Substitutions in a minibinder against an IPExxxVDY family protein

The target was an IPExxxVDY family protein from Flavobacteriaceae, or possibly one domain of it.

Target sequence: MAIHRLLDDFEETEFTLIALHSHLEDYRLAYWLNKALNIRLSKAETIEIAAQKVFENFEWLNEQEDVMWNLVANTTYIQKKRRKAVFSLFEAEEQPVKGYLIPEMKKVDYFLKIDTEEMYLNISDITSKIQQIPNIITTYKVAANQLKSKTNLIF

Starting binder sequence: MSRSRRARRRRQLRRVRRLIARLGGSVSEEELAFRILEELKGRPAPPDTREQFERDPDFRKFVVEVARAKLRELQ

Computed backbone of the complex, before any changes:
Amino acid sequence: MAIHRLLDDFEETEFTLIALHSHLEDYRLAYWLNKALNIRLSKAETIEIAAQKVFENFEWLNEQEDVMWNLVANTTYIQKKRRKAVFSLFEAEEQPVKGYLIPEMKKVDYFLKIDTEEMYLNISDITSKIQQIPNIITTYKVAANQLKSKTNLIF
Amino acid sequence: MSRSRRARRRRQLRRVRRLIARLGGSVSEEELAFRILEELKGRPAPPDTREQFERDPDFRKFVVEVARAKLRELQ
Repeated sequence: MAIHRLLDDFEETEFTLIALHSHLEDYRLAYWLNKALNIRLSKAETIEIAAQKVFENFEWLNEQEDVMWNLVANTTYIQKKRRKAVFSLFEAEEQPVKGYLIPEMKKVDYFLKIDTEEMYLNISDITSKIQQIPNIITTYKVAANQLKSKTNLIF
Repeated sequence: MSRSRRARRRRQLRRVRRLIARLGGSVSEEELAFRILEELKGRPAPPDTREQFERDPDFRKFVVEVARAKLRELQ
């Protein structure tokens, strides 16, 4: 019984996940999120899932509130289907293949991840402020614990 | 890190070095940073992004910080 009780208090996912649909570049979106939400995202190391699947990442650890914020791109471009790039004088014909951080949600451009154990988040207030940013198509909360690829968001 | 990713990183670093050698003395630090981000993306920024860059000093400073971080990651 003690081993089974080890995980009684363990939550599969304890972060808030918000999807953003926008054609904005990552750095421009991070800038507007900082202003809209009064947060301090800065460029951090990319998130690597597998060979060539590297996703842009902006991060802010709010130490006072013990909240971690991440803006992560859902798409990346990889060069892996074309071995002929090595053998061809026509390498300008290389076609990148899209990789996804969360492949079951391919239409999402970015995820905003908010990781805290102590802070209440008013999600509707957050999405309302995000929606006021120019060039946001739509934004909404995602049930992260229902994603097949949810382990890709543990970073 | 895969061999393919390492090779891409080296190509990007060479392109950025060439850009810096060509422009580093003739444009502002902010303009150089913007051009580095375009080079790393492989295409010009959209016109509305360029317009914001030209009119918003705080955005220009943010672009410099982003470019700086990306250069550190490349090396």

All structures and effects described here were computed, and none was confirmed by experiment.

(1) With p.Asp58Ile, the binder was predicted to bind the target less avidly than the parent sequence, at this stage the starting design. Asp58, in the binder's fourth helix, rested against target Tyr31, and isoleucine did the same. The contacts therefore did not explain the loss, although a greasier side chain evidently gained nothing beside this ring. The substitution was not kept.

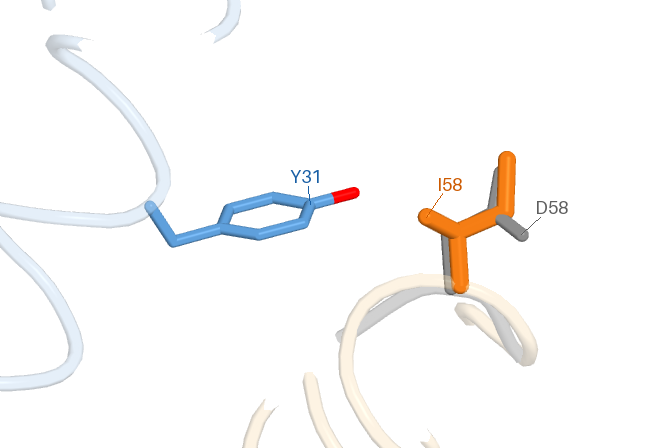
Binder p.Asp58Ile beside target Tyr31, with the old side chain gray, the new one orange and target residues blue. Here and below, any dashes link polar atoms that lie close in one sampled model; the text follows the consensus of the predictions, so the two can differ.

(2) Following p.Phe62Leu, the binder was expected to hold the target far less tightly. Phe62, also in the fourth helix, lay against a largely aromatic patch formed by target Tyr27, Ala30, Tyr31 and Phe58. The mutant could not be placed reliably on the target and was discarded. Leucine preserved hydrophobicity, so the missing property was probably the size or flat face of the ring.

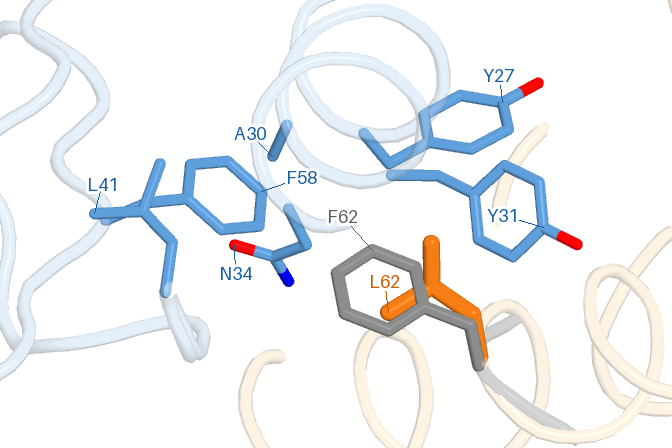
Binder p.Phe62Leu, overlaid on the parent's pose, near target Tyr27, Ala30, Tyr31 and Phe58.

(3) For the p.Phe62Ile mutant, the computed verdict was a severely impaired binder. Isoleucine offered the same patch the volume of leucine in a different shape, and again no dependable complex emerged. Moving the branch point apparently could not make up for the ring, and Phe62 stayed.

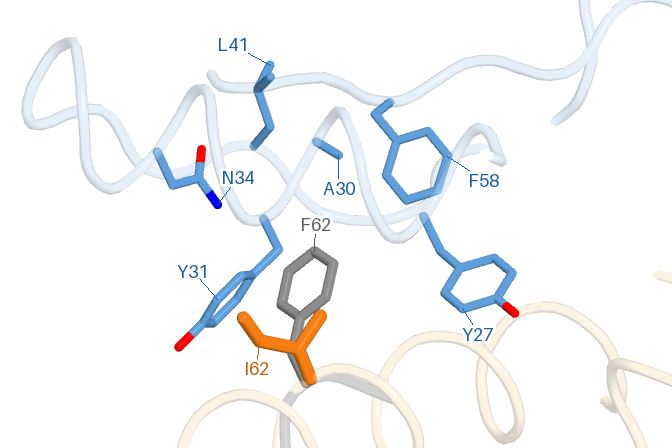
Binder p.Phe62Ile, overlaid on the parent's pose, near target Tyr27, Ala30, Tyr31 and Phe58.

(4) Carrying p.Phe62Val, the binder was predicted to fall far short of the parent sequence. Valine was smaller still, and the binding mode was once more uncertain, so this mutant too was dropped. Together, the aliphatic replacements suggested that the patch around target Tyr27 and Tyr31 needed a broad aromatic partner.

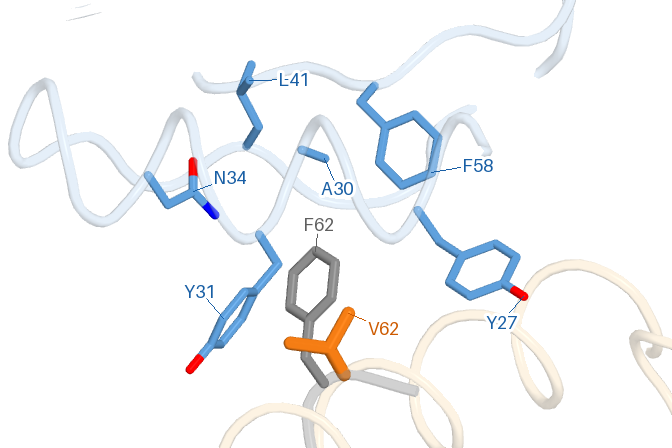
Binder p.Phe62Val with target Tyr27, Ala30, Tyr31 and Phe58.

(5) For binding to the target, p.Val66Ala was modelled as detrimental. Val66, one helical turn beyond Phe62, nestled against target Tyr27 and Phe58, whereas alanine only grazed Tyr27 and Lys43. Target Lys43 also lost its salt bridge to binder Glu73 and its packing with binder Lys70, whose like charge remained close by. Trimming this hydrophobic support seemed to unsettle the neighboring polar contacts, and valine was retained.

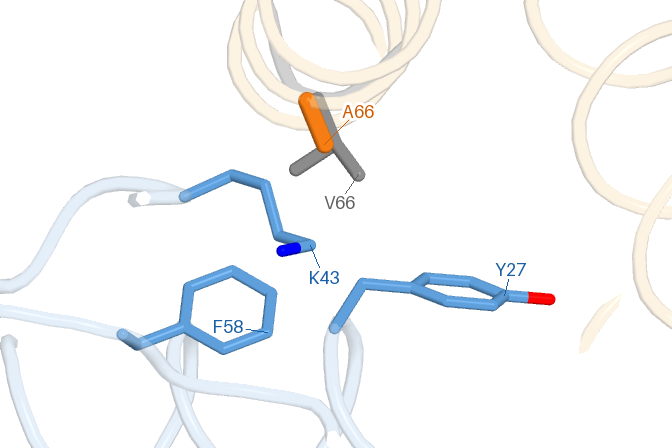
Binder p.Val66Ala with target Tyr27, Lys43 and Phe58.

(6) Together, p.Phe34Tyr and p.Glu73Lys were harmful to predicted binding. In the binder's second helix, Phe34 had brushed target Tyr27, and tyrosine made no lasting contact. Near the end of the fourth helix, Glu73 had formed a salt bridge with target Lys43 and hydrogen bonds with the side chain and backbone of Thr46. Lysine paired with target Glu45 instead, while binder Arg5 gained a hydrogen bond to the backbone of target Ala51. The exchange may have been a poor one, but neither substitution could be blamed alone, and neither was kept.

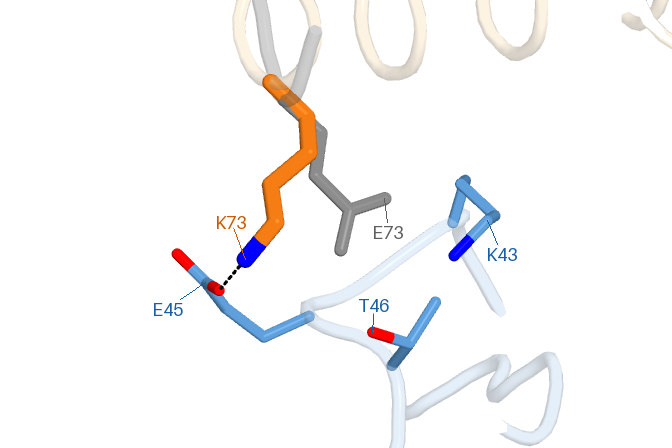
Binder p.Glu73Lys with target Lys43, Glu45 and Thr46.

(7) With p.Phe59Tyr, the modelled binder engaged the target much less avidly. Phe59, early in the fourth helix, sat against target Tyr27, Arg28 and Tyr31. Tyrosine added only a hydroxyl group, yet left no trustworthy pose and was rejected. The site perhaps lacked room for the extra atom, or buried it without a hydrogen-bonding partner.

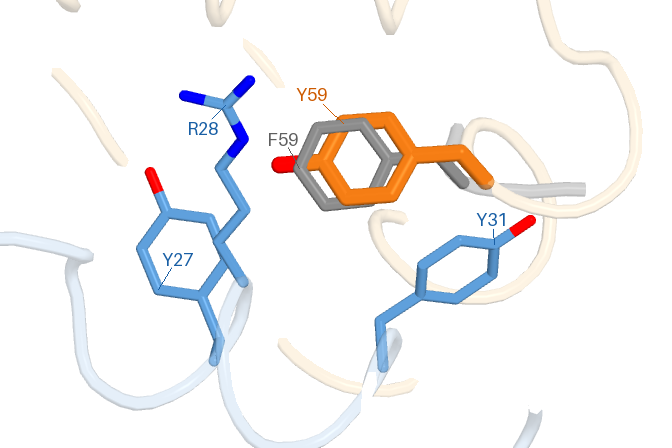
Binder p.Phe59Tyr with target Tyr27, Arg28 and Tyr31.

(8) Following p.Arg5Phe, the binder was expected to bind about as tightly as the parent sequence. From the first helix, Arg5 made a hydrogen bond to target Thr46, formed a salt bridge with Glu48 and leaned on Val54. Phenylalanine preserved only the Val54 contact, which suggested that the polar interactions contributed little overall. The parent sequence remained unchanged.

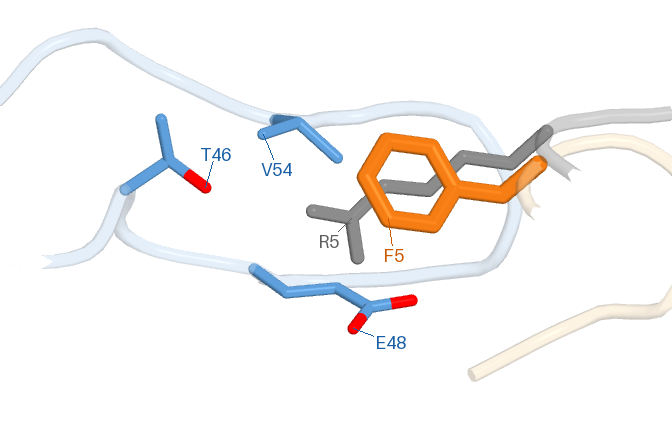
Binder p.Arg5Phe with target Thr46, Glu48 and Val54.

(9) The mutant combining p.Phe59Arg and p.Glu73Ala was judged, by prediction, a greatly impaired binder. It had no well-defined position on the target and was set aside. Arginine put a positive charge where phenylalanine had touched target Arg28, and alanine removed the carboxylate that served target Lys43 and Thr46. Either could have hurt, although the tyrosine mutant had already shown position 59 to be sensitive.

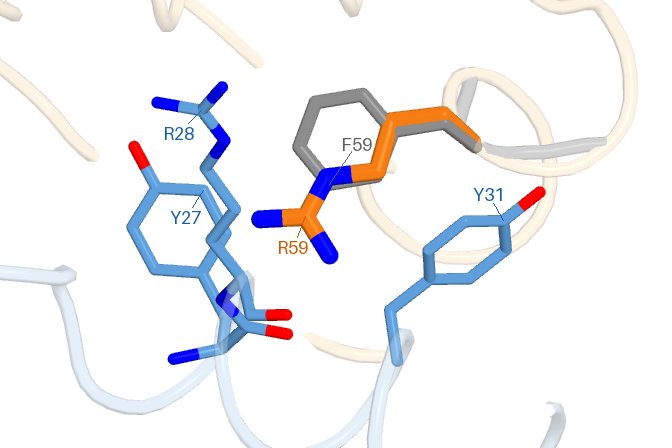
Binder p.Phe59Arg, overlaid on the parent's pose, near target Tyr27, Arg28 and Tyr31.

(10) Carrying p.Gln52His, the binder was predicted to outbind the parent sequence. Gln52, in the binder's third helix, had hydrogen-bonded to target Arg28 and Trp32 and lain against Trp32. Histidine gave up the bond to Trp32, kept the one to Arg28, and pressed against Arg28, Tyr31 and Trp32. A flat ring that could still hydrogen-bond plausibly suited these planar side chains, even though binder Arg55 now approached the like charge of target Arg28. This mutant became the parent sequence.

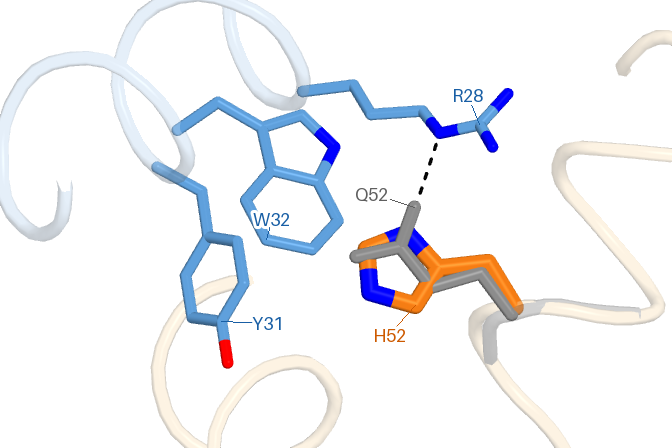
Binder p.Gln52His with target Arg28, Tyr31 and Trp32.

(11) For target binding, p.Ala69Ile was computed to be detrimental. Ala69 in the fourth helix touched target Lys43, as did isoleucine, but binder Glu73 lost its hydrogen bonds and packing with target Thr46. The bulkier side chain may have held the end of the helix away from the target. Alanine was retained.

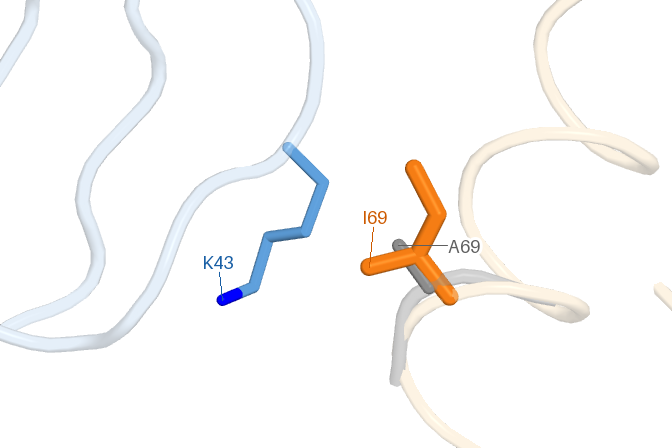
Binder p.Ala69Ile beside target Lys43.

(12) In combination, p.Lys41His and p.Arg43Glu were very harmful to predicted binding. Binder position 41 lay in the second helix and position 43 in the following loop, and neither touched the target consistently before or after. The only loss was the packing of binder Arg5 against target Glu48, which hardly accounted for so large an effect. The pair was not adopted.

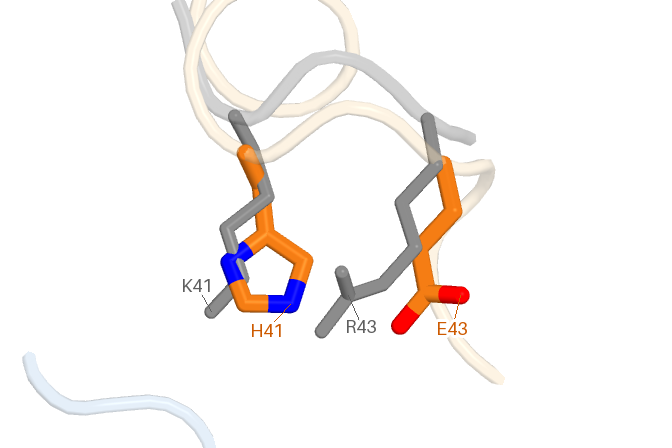
Binder p.Lys41His and p.Arg43Glu, with no target residue near enough to be drawn.

(13) With p.Pro46Tyr, the binder was expected to bind less avidly. Pro46, in the loop before the third helix, rested on target Glu25. Tyrosine maintained that contact and added a hydrogen bond to Glu25 through its own backbone, so the contacts gave no reason for the decline. Proline may have served by stiffening the loop, and it was left in place.

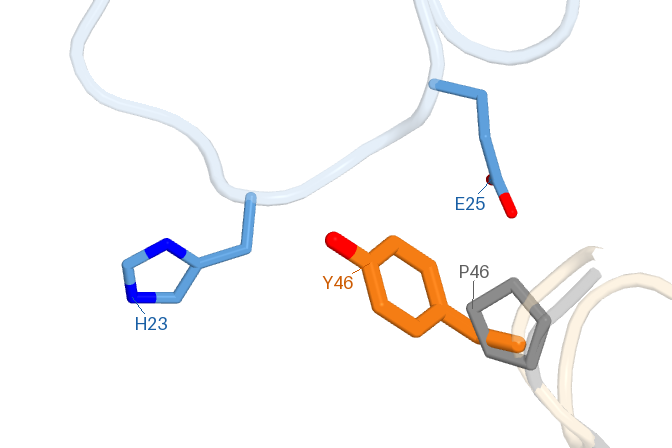
Binder p.Pro46Tyr with target His23 and Glu25.

(14) Following p.Ser2Ala and p.Phe59Pro, the binder was predicted to bind far less tightly. Ser2, near the binder's amino terminus, had touched target Gln52, but the mutant gave no credible complex in which to follow that contact. Proline removed the ring that met target Tyr27, Arg28 and Tyr31 and may also have distorted the fourth helix. It was the likelier cause, though not tested alone, and both substitutions were discarded.

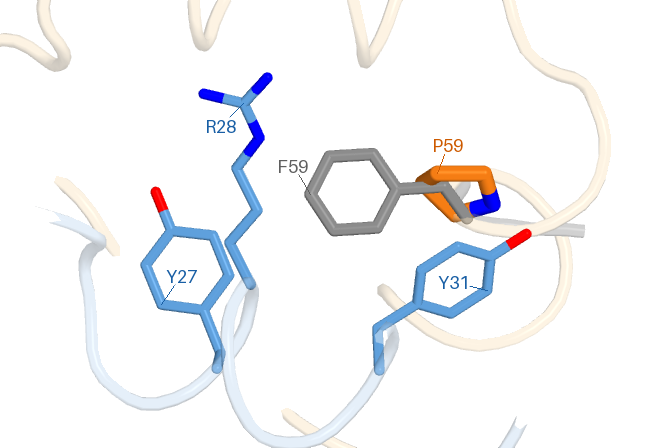
Binder p.Phe59Pro, overlaid on the parent's pose, near target Tyr27, Arg28 and Tyr31.

(15) For the mutant with p.Arg17Glu and p.Lys41His, the computed verdict was a greatly improved binder. Neither position, in the first and second helices respectively, made steady contact with the target before or after. Binder Asp56 gained packing against target Tyr31, a small change for so large an effect. Glu17 might have eased repulsion within the arginine-rich first helix, but its contribution was not isolated. Since mutant 12 also carried His41, the accompanying substitution evidently mattered. Both substitutions entered the parent sequence.

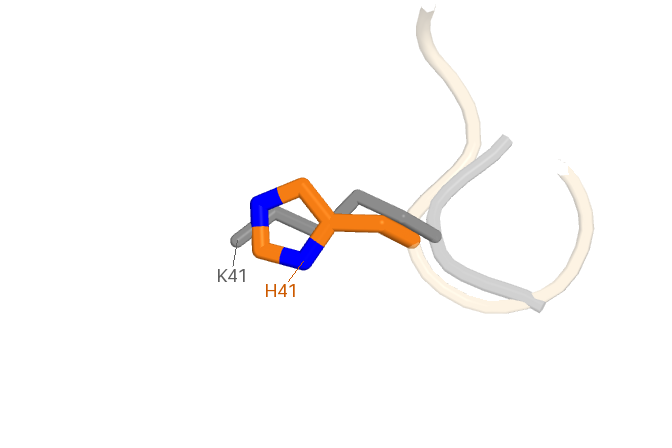
Binder p.Lys41His, with no target residue near enough to be drawn.

(16) Once p.Arg5Glu was included, the binder was predicted to outperform the parent sequence. Like phenylalanine earlier, glutamate kept the contact with target Val54 and gave up those with Thr46 and Glu48. This time binder Arg9, a turn along the helix, formed a salt bridge with target Glu45 and a hydrogen bond to Thr46. Glu5 may have helped to position Arg9 or further tempered the helix's positive charge. The substitution was carried forward.

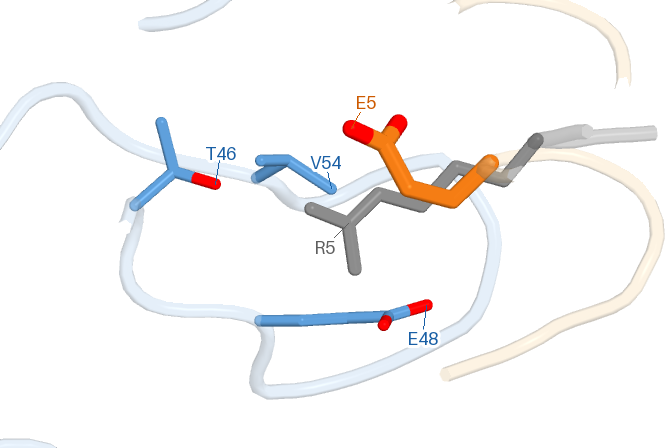
Binder p.Arg5Glu with target Thr46, Glu48 and Val54.

(17) For binding to the target, p.His41Phe was modelled as essentially neutral. In the current parent sequence, binder His41 had come to rest against target Tyr27, and phenylalanine did likewise. Either ring apparently sufficed for this contact, and histidine was kept.

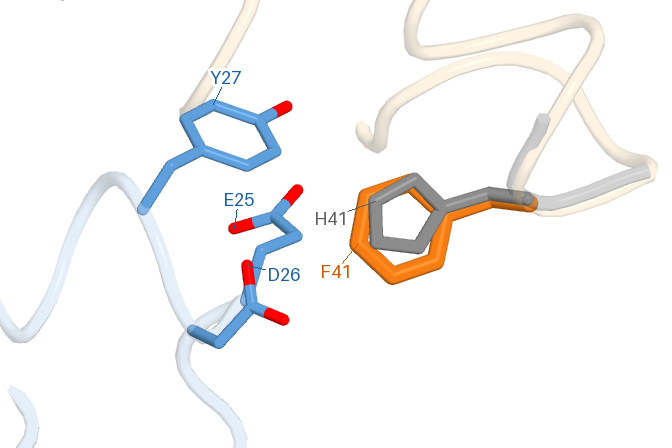
Binder p.His41Phe with target Glu25, Asp26 and Tyr27.

(18) For predicted binding, p.Asp56Gln was severely harmful. Asp56, in the loop between the binder's third and fourth helices, both hydrogen-bonded to target Tyr31 and lay against it. With glutamine, the complex could not be modelled with confidence. The longer, neutral side chain may have missed the tyrosine or failed to stabilize the start of the next helix, as aspartate often does. Asp56 stayed.

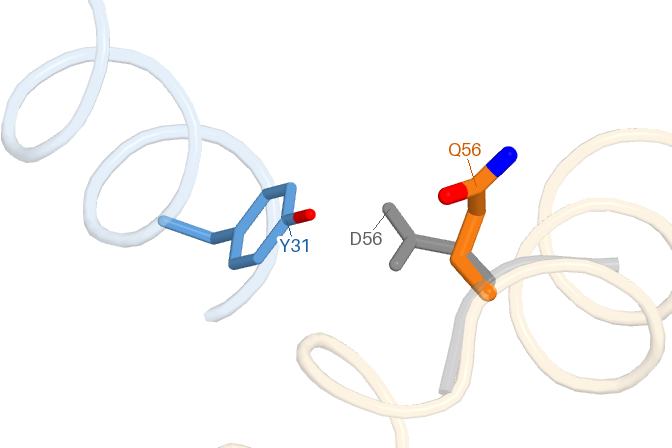
Binder p.Asp56Gln beside target Tyr31.

(19) With p.Phe59Glu and p.Glu73Arg, the binder was expected to bind much less avidly. No reliable pose was found, and the mutant was rejected. Glutamate replaced a ring with a charge beside target Tyr27 and Tyr31. Arginine might have suited the nearby target Glu45 and Glu56, but could not reproduce the salt bridge to Lys43. The effects were inseparable, although every mutant lacking Phe59 had fared similarly.

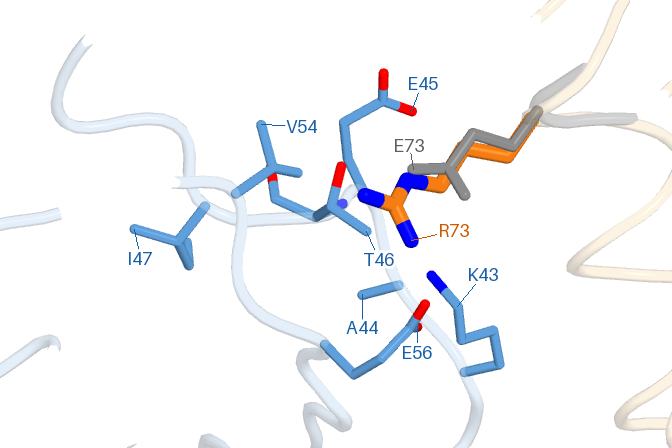
Binder p.Glu73Arg, overlaid on the parent's pose, near target Lys43, Glu45, Thr46 and Glu56.

The best design overall was mutant 16, which carried p.Arg5Glu, p.Arg17Glu, p.Lys41His and p.Gln52His. Its interface was modelled with confidence, and its predicted binding was far better than that of the starting design.

Final binder sequence: MSRSERARRRRQLRRVERLIARLGGSVSEEELAFRILEELHGRPAPPDTREHFERDPDFRKFVVEVARAKLRELQ

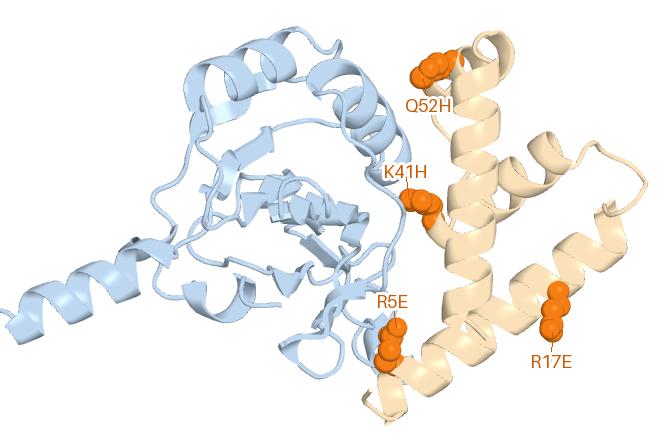
The whole final complex, with the target pale blue, the binder pale orange and the side chains that differ from the start as orange spheres.

The predictions favored a binder that covered target Tyr27, Arg28, Tyr31, Trp32 and Phe58 with closely fitting side chains. On the binder, this meant phenylalanine at 59 and 62, valine rather than alanine at 66, a hydrogen-bonding histidine ring at 52, and aspartate at 56 and 58 beside target Tyr31. Binder Asp48 and Thr49 supplied further polar contacts to target Arg28 throughout, but were never varied.

Around target Lys43, Glu45 and Thr46, the favored arrangement was a small residue at binder position 69, glutamate at 5 with Arg9 reaching the target, and probably glutamate at 73, which was changed only in combinations. Glu17 and His41 were favored as a pair, and phenylalanine served about as well at 41.

The predictions argued against aliphatic residues at binder position 62, even an added hydroxyl at 59, glutamine at 56, extra bulk at 69 and tyrosine in place of Pro46. Nor did they support adding negative charge indiscriminately, since the mutant with Glu43 fared poorly. Above all, they favored leaving intact the aromatic packing around target Tyr27 and Tyr31.